Biochemist: The target is the surface-adhesin protein E-like domain-containing protein from Moraxella caviae.

Target sequence: MKKRKNLRGDTMKIKSLAVLLCGTFLCSNLAQATTWVKLHELSNSDKNIYIEKDNIKKYYFNSGKSNEYYYTTWVMEEYTKEQKSPVTGQPYRYETTNYYFDCENKRYTLDAVYYFNETLDKYVDGGEWEISADSSEDWWEAKEDAPVRLQLLIGCLAGVAKFELD

Starting nanobody, numbered sequentially along the chain: QVQLVESGGGLVQAEGSLRLSCLVSGDNVGFYLMGWYRQAPGKQREFVARIFSSGSTDYADSVRGRFTISKDNSKKTLYLQMGSLQPEDTAVYYCRLFGRGSYWGQGTQVTVSS

This is the structural model for those sequences.
């Protein structure tokens, strides 16, 4: 299900990452393609960094209040050299992290990190945890000079374009 | 059962240095995201520093340039090197692990005297 393309380095399409990461889906929704946008400013000789554009979602942190949400999407790090999981010892090349962006307050958090093999079709390792919208301990400032600030800006622009315009 | 045990706290003079350690024990513990937090008397616990599995780091503004977070996966240990300590750094310091679950340590006291 993985599709590899030599685009201008800005975009990579693969089968839905949610299916690869979820593992709990019956694969009835697997065919949805998604677009990974390369973040050139954050990429270097050790790794390429991508953000998922097409499956940006809203995360609602209070039930019954439709205007209280954050944008959420995945950031993928593609290592140029094989890495090994410190837990399983298995090789991986991809590290994917689910980010939540508070666009108004320039804060972020994350609730999952998953690792995949070289062909991005097999889960190798990972973990997930609960977050709370109300916990200051779970949220961090995306400082103006930090790499995550660019991730937040791109994610927020994509979220606005998808959900708030038109 | 996962346990996080901090050590290295104590009393230090202003402008001094301390190195905190956090030893993680337990089977199948992931070291995907780790961090240090602190709680001064009468205040809410606050973020100090964190380190991602990649080695990328981030710091609270109040400690940036003075503190350095690091880890040694083979020793299952997280470190916080604290330099240029000031009285306002006085707090209980906690380590936190985001692995296969989320965990807190018991804390270690750091006291900076003027």
């Amino acid at each position: 299900m993985k599709k590899r393309k030599n685009l201008r380095g800005d975009t990579m399409k693969i089968k839905s990452l949610a299916v690869l990461l979820c593992g709990t889906f019956l694969c009835s929704n697997l065919a949805q393609a998604t677009t990974w946008v390369k973040l050139h400013e954050l990429s270097n000789s050790d790794k390429n960094i991508y953000i998922e554009k097409d499956n940006i979602k809203k995360y609602y942190f209070n039930s019954g209040k439709s205007n209280e949400y954050y944008y959420t999407t995945w950031v993928m790090e593609e290592y140029t050299k094989e890495q090994k999981s410190p837990v399983t010892g298995q090789p991986y090349r991809y590290e994917t992290t689910n980010y939540y962006f508070d666009c108004e307050n320039k804060r972020y958090t994350l609730d999952a990190v998953y690792y995949f093999n070289e062909t991005l079709d097999k889960y190798v390792d990972g973990g997930e945890w609960e977050i709370s919208a109300d916990s200051s301990e779970d949220w961090w400032e995306a400082k103006e000079d930090a790499p995550v600030r660019l991730q937040l800006l791109i994610g927020c622009l994509a979220g606005v374009a998808k959900f708030e315009l038109d | 059962q996962v346990q996080l045990v901090e050590s290295g706290g104590g009393l230090v003079q202003a402008e001094g240095s301390l190195r905190l350690s956090c030893l993680v024990s337990g089977d199948n513990v992931g070291f995907y995201l780790m961090g240090w937090y602190r709680q001064a008397p009468g205040k809410q616990r606050e973020f100090v520093a964190r380190i991602f599995s990649s080695g990328s780091t981030d710091y609270a503004d109040s400690v940036r340039g003075r503190f350095t977070i690091s880890k040694d996966n083979s020793k299952k240990t997280l470190y916080l090197q604290m330099g240029s300590l000031q009285p306002e750094d006085t707090a209980v310091y906690y380590c936190r692990l985001f692995g296969r679950g989320s965990y807190w340590g018991q804390g270690t006291q750091v006291t900076v005297s003027s």

Structural biologist: All structures and binding outcomes here are computed estimates, and none has been measured.

Biochemist: Is a design with N28T and Y32L, both in the nanobody's CDR1, predicted to bind more tightly than the starting one?

Structural biologist: No, less tightly in the prediction. Binder Y32 lies against target V113, Y115 and the D125 to G127 stretch, hydrogen bonding to D125 and the G126 backbone. Leucine keeps some packing but loses V113 and the hydrogen bonds, and binder R100 loses its salt bridge to target D125. Binder N28 only grazes target V87, and threonine makes no lasting contact. I suspect the missing ring, though the substitutions aren't separated. The start remains the working design.

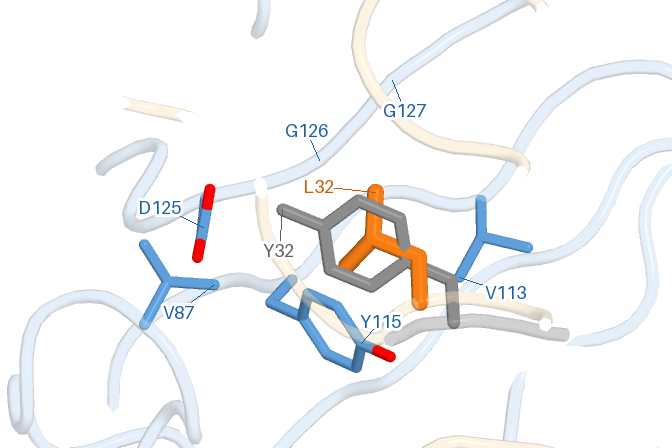
Y32L near target V113, Y115 and D125 to G127, with the old side chain gray, the new one orange and target residues blue. Only one of the repeated predictions is pictured each time, with dashes for its possible hydrogen bonds; the text goes by what most predictions agree on, which may be fewer bonds.

Biochemist: Is Y32H, with F98L in CDR3, expected to enhance binding?

Structural biologist: No, it reduces predicted binding. Histidine keeps the hydrogen bond to the target's G126 backbone, but loses the one to D125 and the packing against V113 and G127. Binder L98 still touches target W129, as phenylalanine does. New contacts appear with target P86, V87 and E128, while binder L33 leaves target L110. Both new side chains are smaller and may cover the surface less well.

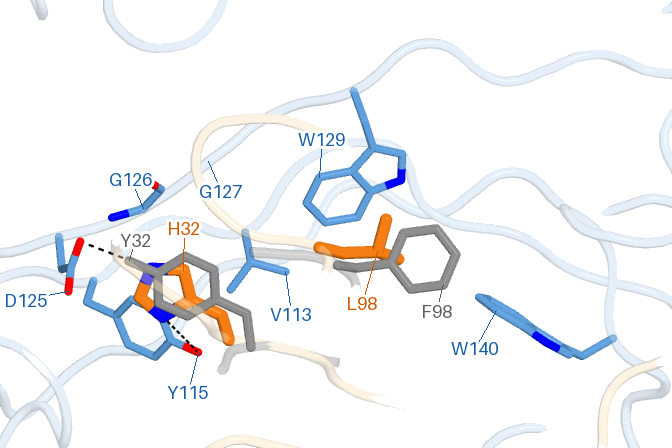
Y32H and F98L beside target Y115, D125, G126 and W129.

Biochemist: Should Y32K with F98L count as a predicted gain of binding?

Structural biologist: No, it is predicted to lose a great deal, and no reliable complex emerges. The previous design also has L98, so the further drop points to lysine at binder position 32. Although target D125 is nearby, a flexible, charged chain probably cannot replace a ring lying across target V113 and Y115.

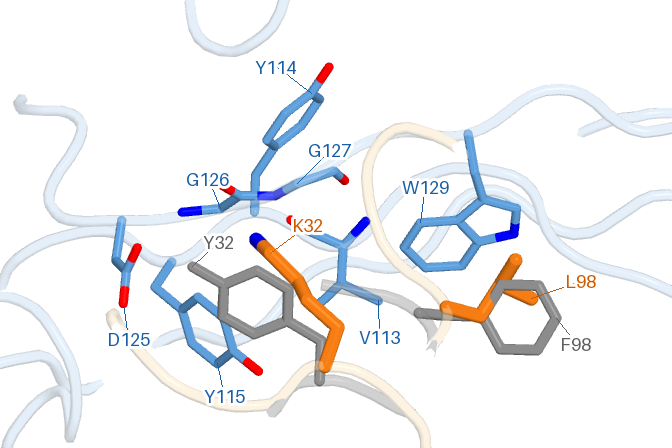
Y32K and F98L laid onto the earlier design's pose, near target V113, Y115, D125 and W129.

Biochemist: Is Y32L with F98P likely to hurt the interaction?

Structural biologist: Yes, it likely hurts badly, leaving the binder's placement uncertain. L32 still gives a defined complex when paired with N28T, which casts suspicion on proline. It removes the ring that meets target W129 and restricts the backbone, so it may distort CDR3.

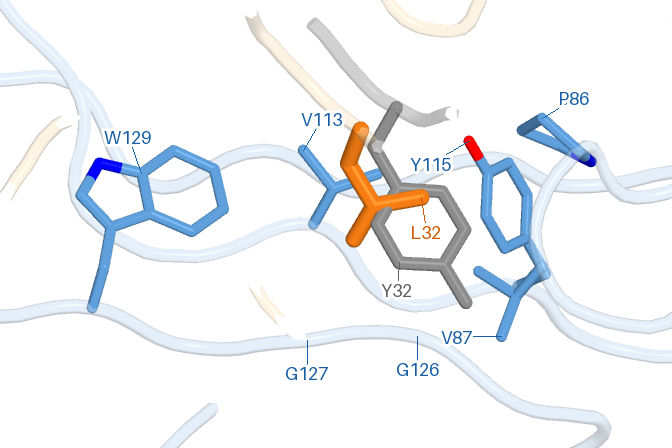
Y32L beside target V87, V113, Y115 and W129.

Biochemist: Does R50G in CDR2, with R96L in CDR3, give tighter modelled binding than the working design?

Structural biologist: No, much weaker modelled binding, without a dependable pose. In the working design, binder R50 hydrogen bonds to target Y108 and rests against W140. Binder R96 forms a salt bridge with target D138 and a hydrogen bond to the E137 backbone. Glycine and leucine cannot supply those polar interactions at this acidic patch, but I can't say which loss matters more.

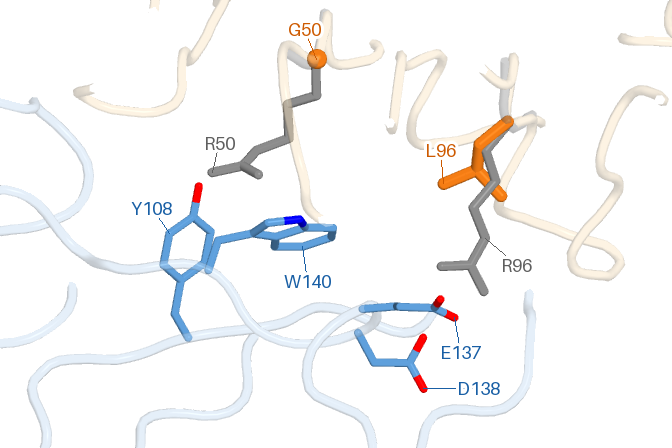
R50G and R96L laid onto the earlier design's pose, near target Y108, E137, D138 and W140.

Biochemist: Is F31Y in CDR1, with R100K in CDR3, predicted to enhance binding?

Structural biologist: Yes, it enhances predicted binding. Lysine preserves arginine's salt bridge to target D125 and adds a hydrogen bond to the G126 backbone, so its slimmer tip may fit this edge better. Neither ring at binder position 31 touches the target consistently, and binder L33 loses its contact with target L110. The contacts hint at lysine without isolating it. Both substitutions enter the working design.

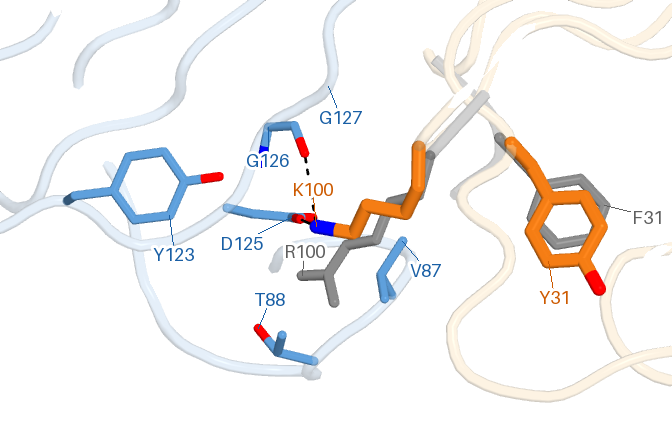
F31Y and R100K near target V87, D125, G126 and G127.

Biochemist: Would D58W in CDR2, with F98L, be a predicted gain?

Structural biologist: No, a large predicted loss, with no trustworthy arrangement of the chains. Binder D58 only brushes target K143, and tryptophan replaces its negative charge with considerable bulk. Binder F98 here contacts target W129 and W140, which leucine may cover less well. Either change could be responsible.

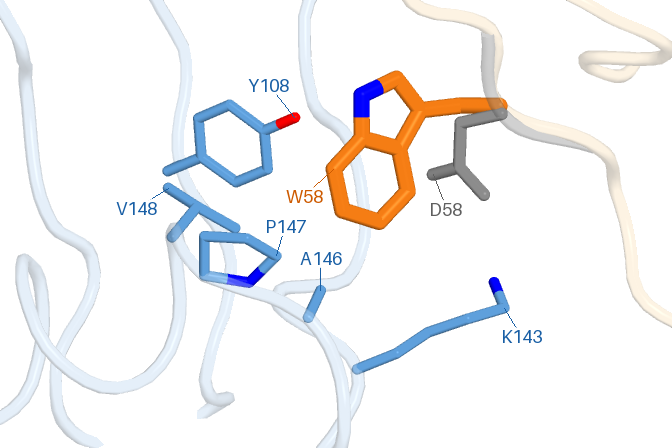
D58W laid onto the earlier design's pose, near target Y108, K143 and P147.

Biochemist: Are V29I and Y32F, both in CDR1, likely to hurt?

Structural biologist: Yes, they likely hurt. Binder position 29 has no stable target contact with either side chain. F32 reaches target P86 and W129, but without the hydroxyl it loses tyrosine's hydrogen bonding to target D125 and G126. Binder S53 also loses its hydrogen bond to target Y115, and binder R45 its packing on target E137. In this setting, the new packing apparently doesn't make up the difference.

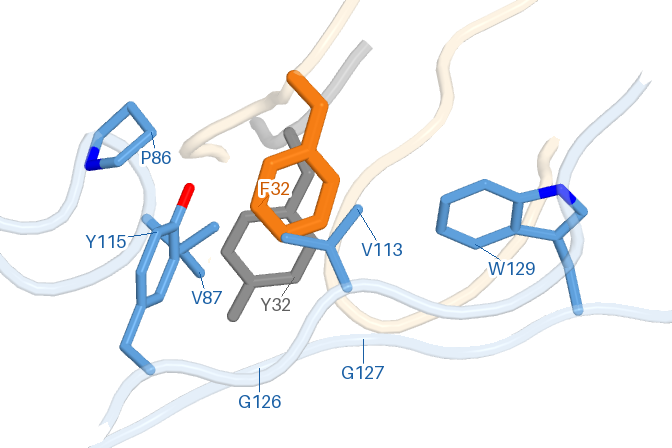
Y32F among target P86, V87, V113, Y115 and W129.

Biochemist: Is Y32D with its neighbour L33G expected to bind more tightly?

Structural biologist: No, far less tightly by prediction, and the pose is unresolved. Aspartate removes the broad ring at binder position 32 and brings a negative charge toward target D125. Glycine removes the side chain that touches target W140. Lost packing and repulsion are both plausible causes.

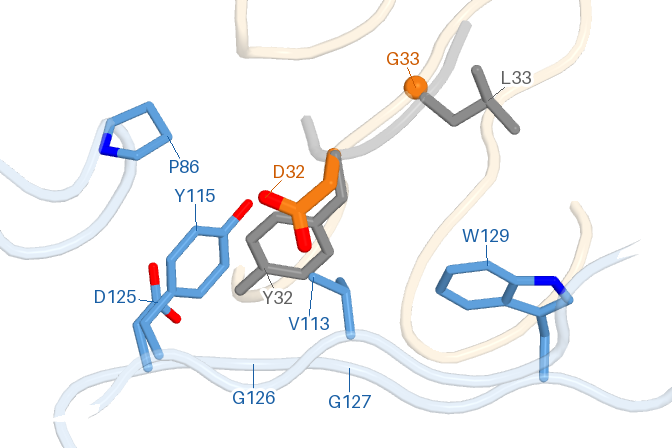
Y32D and L33G laid onto the earlier design's pose, near target V113, Y115, D125 and W129.

Biochemist: Does V29I with L33F enhance computed binding?

Structural biologist: Yes, computed binding improves. Binder L33 touches only target W140, whereas phenylalanine spans L110, W129 and W140, plausibly filling that hydrophobic surface better. Binder I29 still makes no lasting contact, though an indirect effect is possible. The interface also shifts: binder Y32 and S53 meet target P86, Y32 gives up packing on target V113, D125 and G127, and binder R45 gains a backbone hydrogen bond with target S136. Both substitutions carry forward.

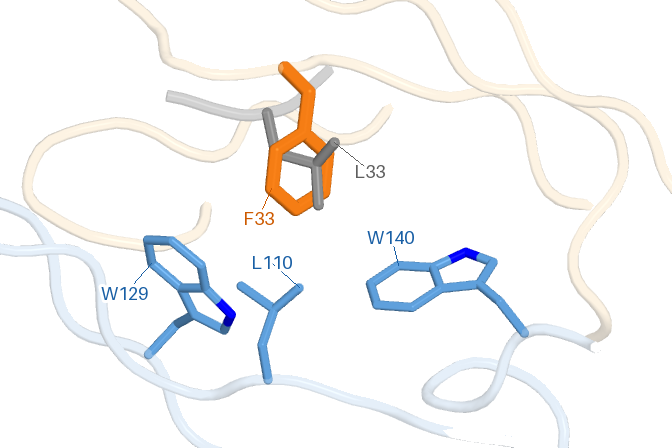
L33F beside target L110, W129 and W140.

Biochemist: Should Y31F, with G99Y in CDR3, be considered a predicted gain?

Structural biologist: No, it loses predicted binding. Binder position 31 skims target P86 with either ring. Binder G99 lightly touches target G127 to W129, and tyrosine there makes a hydrogen bond to target D125. Binder Y37 gains hydrogen bonds to target E137 and W140, but binder R45, S53 and R64 lose contacts with target S136, P86 and K143, respectively. With gains and losses mixed, the contacts don't clearly explain the result.

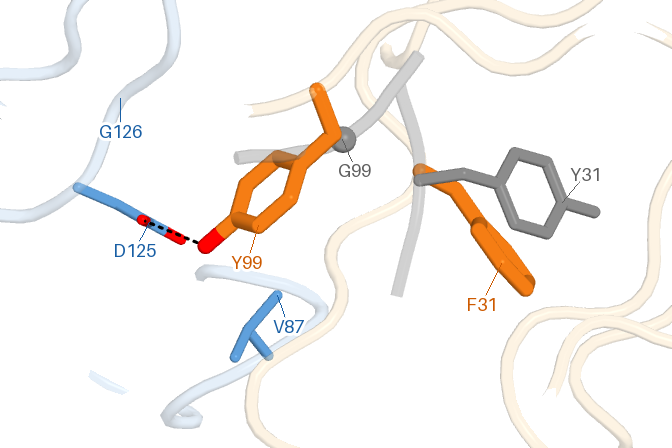
Y31F and G99Y near target V87, D125 and G126.

Biochemist: Is Y31V with R50V likely to hurt?

Structural biologist: Yes, the predicted harm is large, and no convincing complex forms. Binder Y31 only skirts target P86 and V87, so I suspect position 50 more. Valine cannot make arginine's hydrogen bond to target Y108 and has much less length to lay against W140.

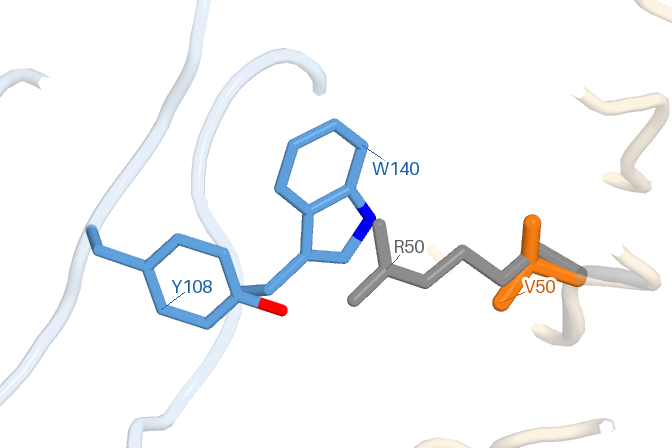
R50V laid onto the earlier design's pose, beside target Y108 and W140.

Biochemist: Would Y31Q with F98G be predicted to bind more tightly than the working design?

Structural biologist: No, much less tightly in the prediction, with the placement again in doubt. Glutamine replaces a ring at the fringe of the interface, while glycine removes the ring against target W129 and may loosen CDR3. The latter seems the likelier cause, though they change together.

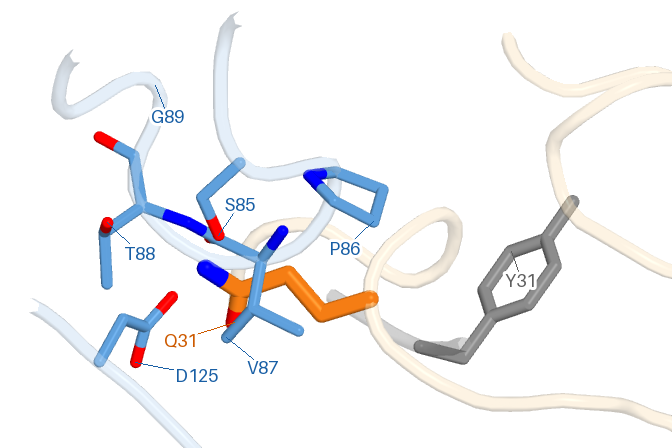
Y31Q laid onto the earlier design's pose, near target P86, V87 and T88.

Biochemist: Is Y31F with R50E expected to enhance binding?

Structural biologist: No, it sharply reduces predicted binding and gives no reliable pose. F31 is compatible with a defined complex in other designs, which points toward glutamate. It replaces the arginine contacting target Y108 and W140 with a shorter chain of opposite charge, on a face of the target already rich in acids.

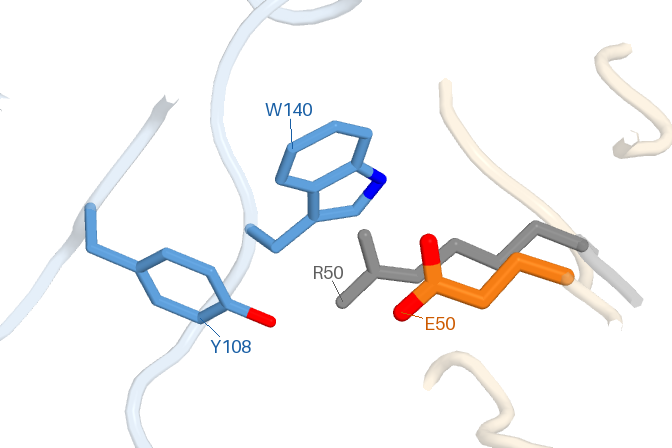
R50E beside target Y108 and W140.

Biochemist: Should Y32F with F98Y count as a predicted gain?

Structural biologist: Yes, it gains predicted binding and becomes the working design. Binder F32 gives up the hydrogen bonds to target D125 and G126 and the contact with P86. It keeps target V87, Y115 and G126, and adds V113, G127 and W129. Binder Y98 keeps a ring against target W129, with no new contact that explains the gain. Y32F fares worse earlier, when the binder has L33 and F98, so its value may depend on those neighbours, or Y98 may supply the benefit.

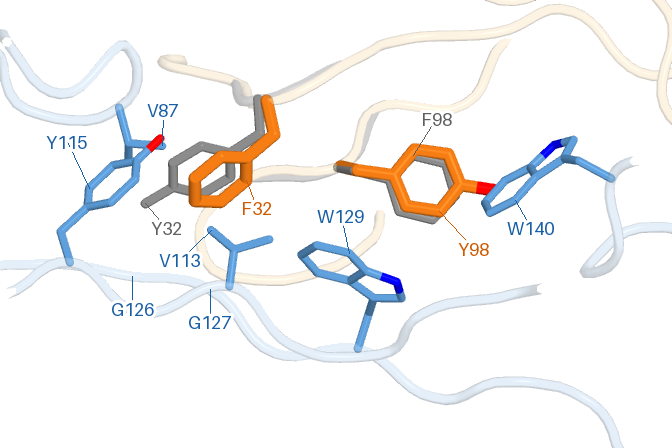
Y32F and F98Y among target V87, V113, Y115, W129 and W140.

Biochemist: Which design comes out best overall?

Structural biologist: That last one, carrying V29I, F31Y, Y32F, L33F, F98Y and R100K. It is predicted to bind far better than the start, and its interface is modelled with confidence.

Final sequence: QVQLVESGGGLVQAEGSLRLSCLVSGDNIGYFFMGWYRQAPGKQREFVARIFSSGSTDYADSVRGRFTISKDNSKKTLYLQMGSLQPEDTAVYYCRLYGKGSYWGQGTQVTVSS

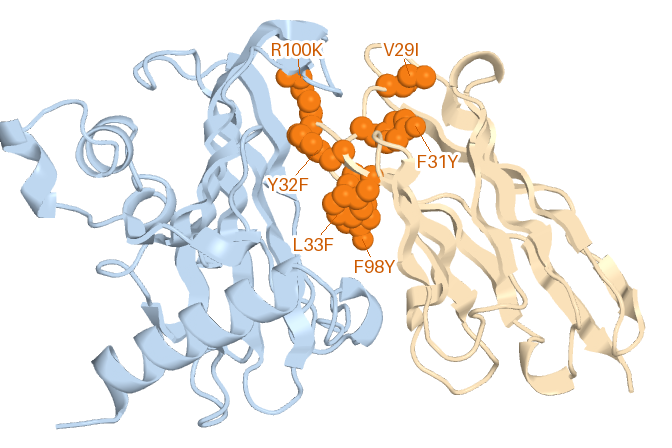
The whole final complex, with the target pale blue, the binder pale orange and side chains that differ from the start as orange spheres.

Biochemist: What does this target want from a binder?

Structural biologist: The predictions favor an aromatic centre. Binder position 32 suits a large ring across target V113, Y115, G126 and G127, with phenylalanine or tyrosine depending on context. Position 33 suits phenylalanine against target W129 and W140, and position 98 suits phenylalanine or tyrosine against target W129. The binder's framework adds F47 against target W140, and Y37 and W104 against target E137.

Around that centre, they favor long, positive side chains: binder R45 pairs with target E137, R96 with target D138 and K100 with target D125, while binder R50 holds target Y108 and W140. Binder positions 29 and 31 make little direct contact.

The predictions disfavor designs with leucine, histidine or a charge at binder position 32, leucine, proline or glycine at 98, or glycine, valine or glutamate at 50. Because every design changes a pair of residues, these preferences are inferred from combinations.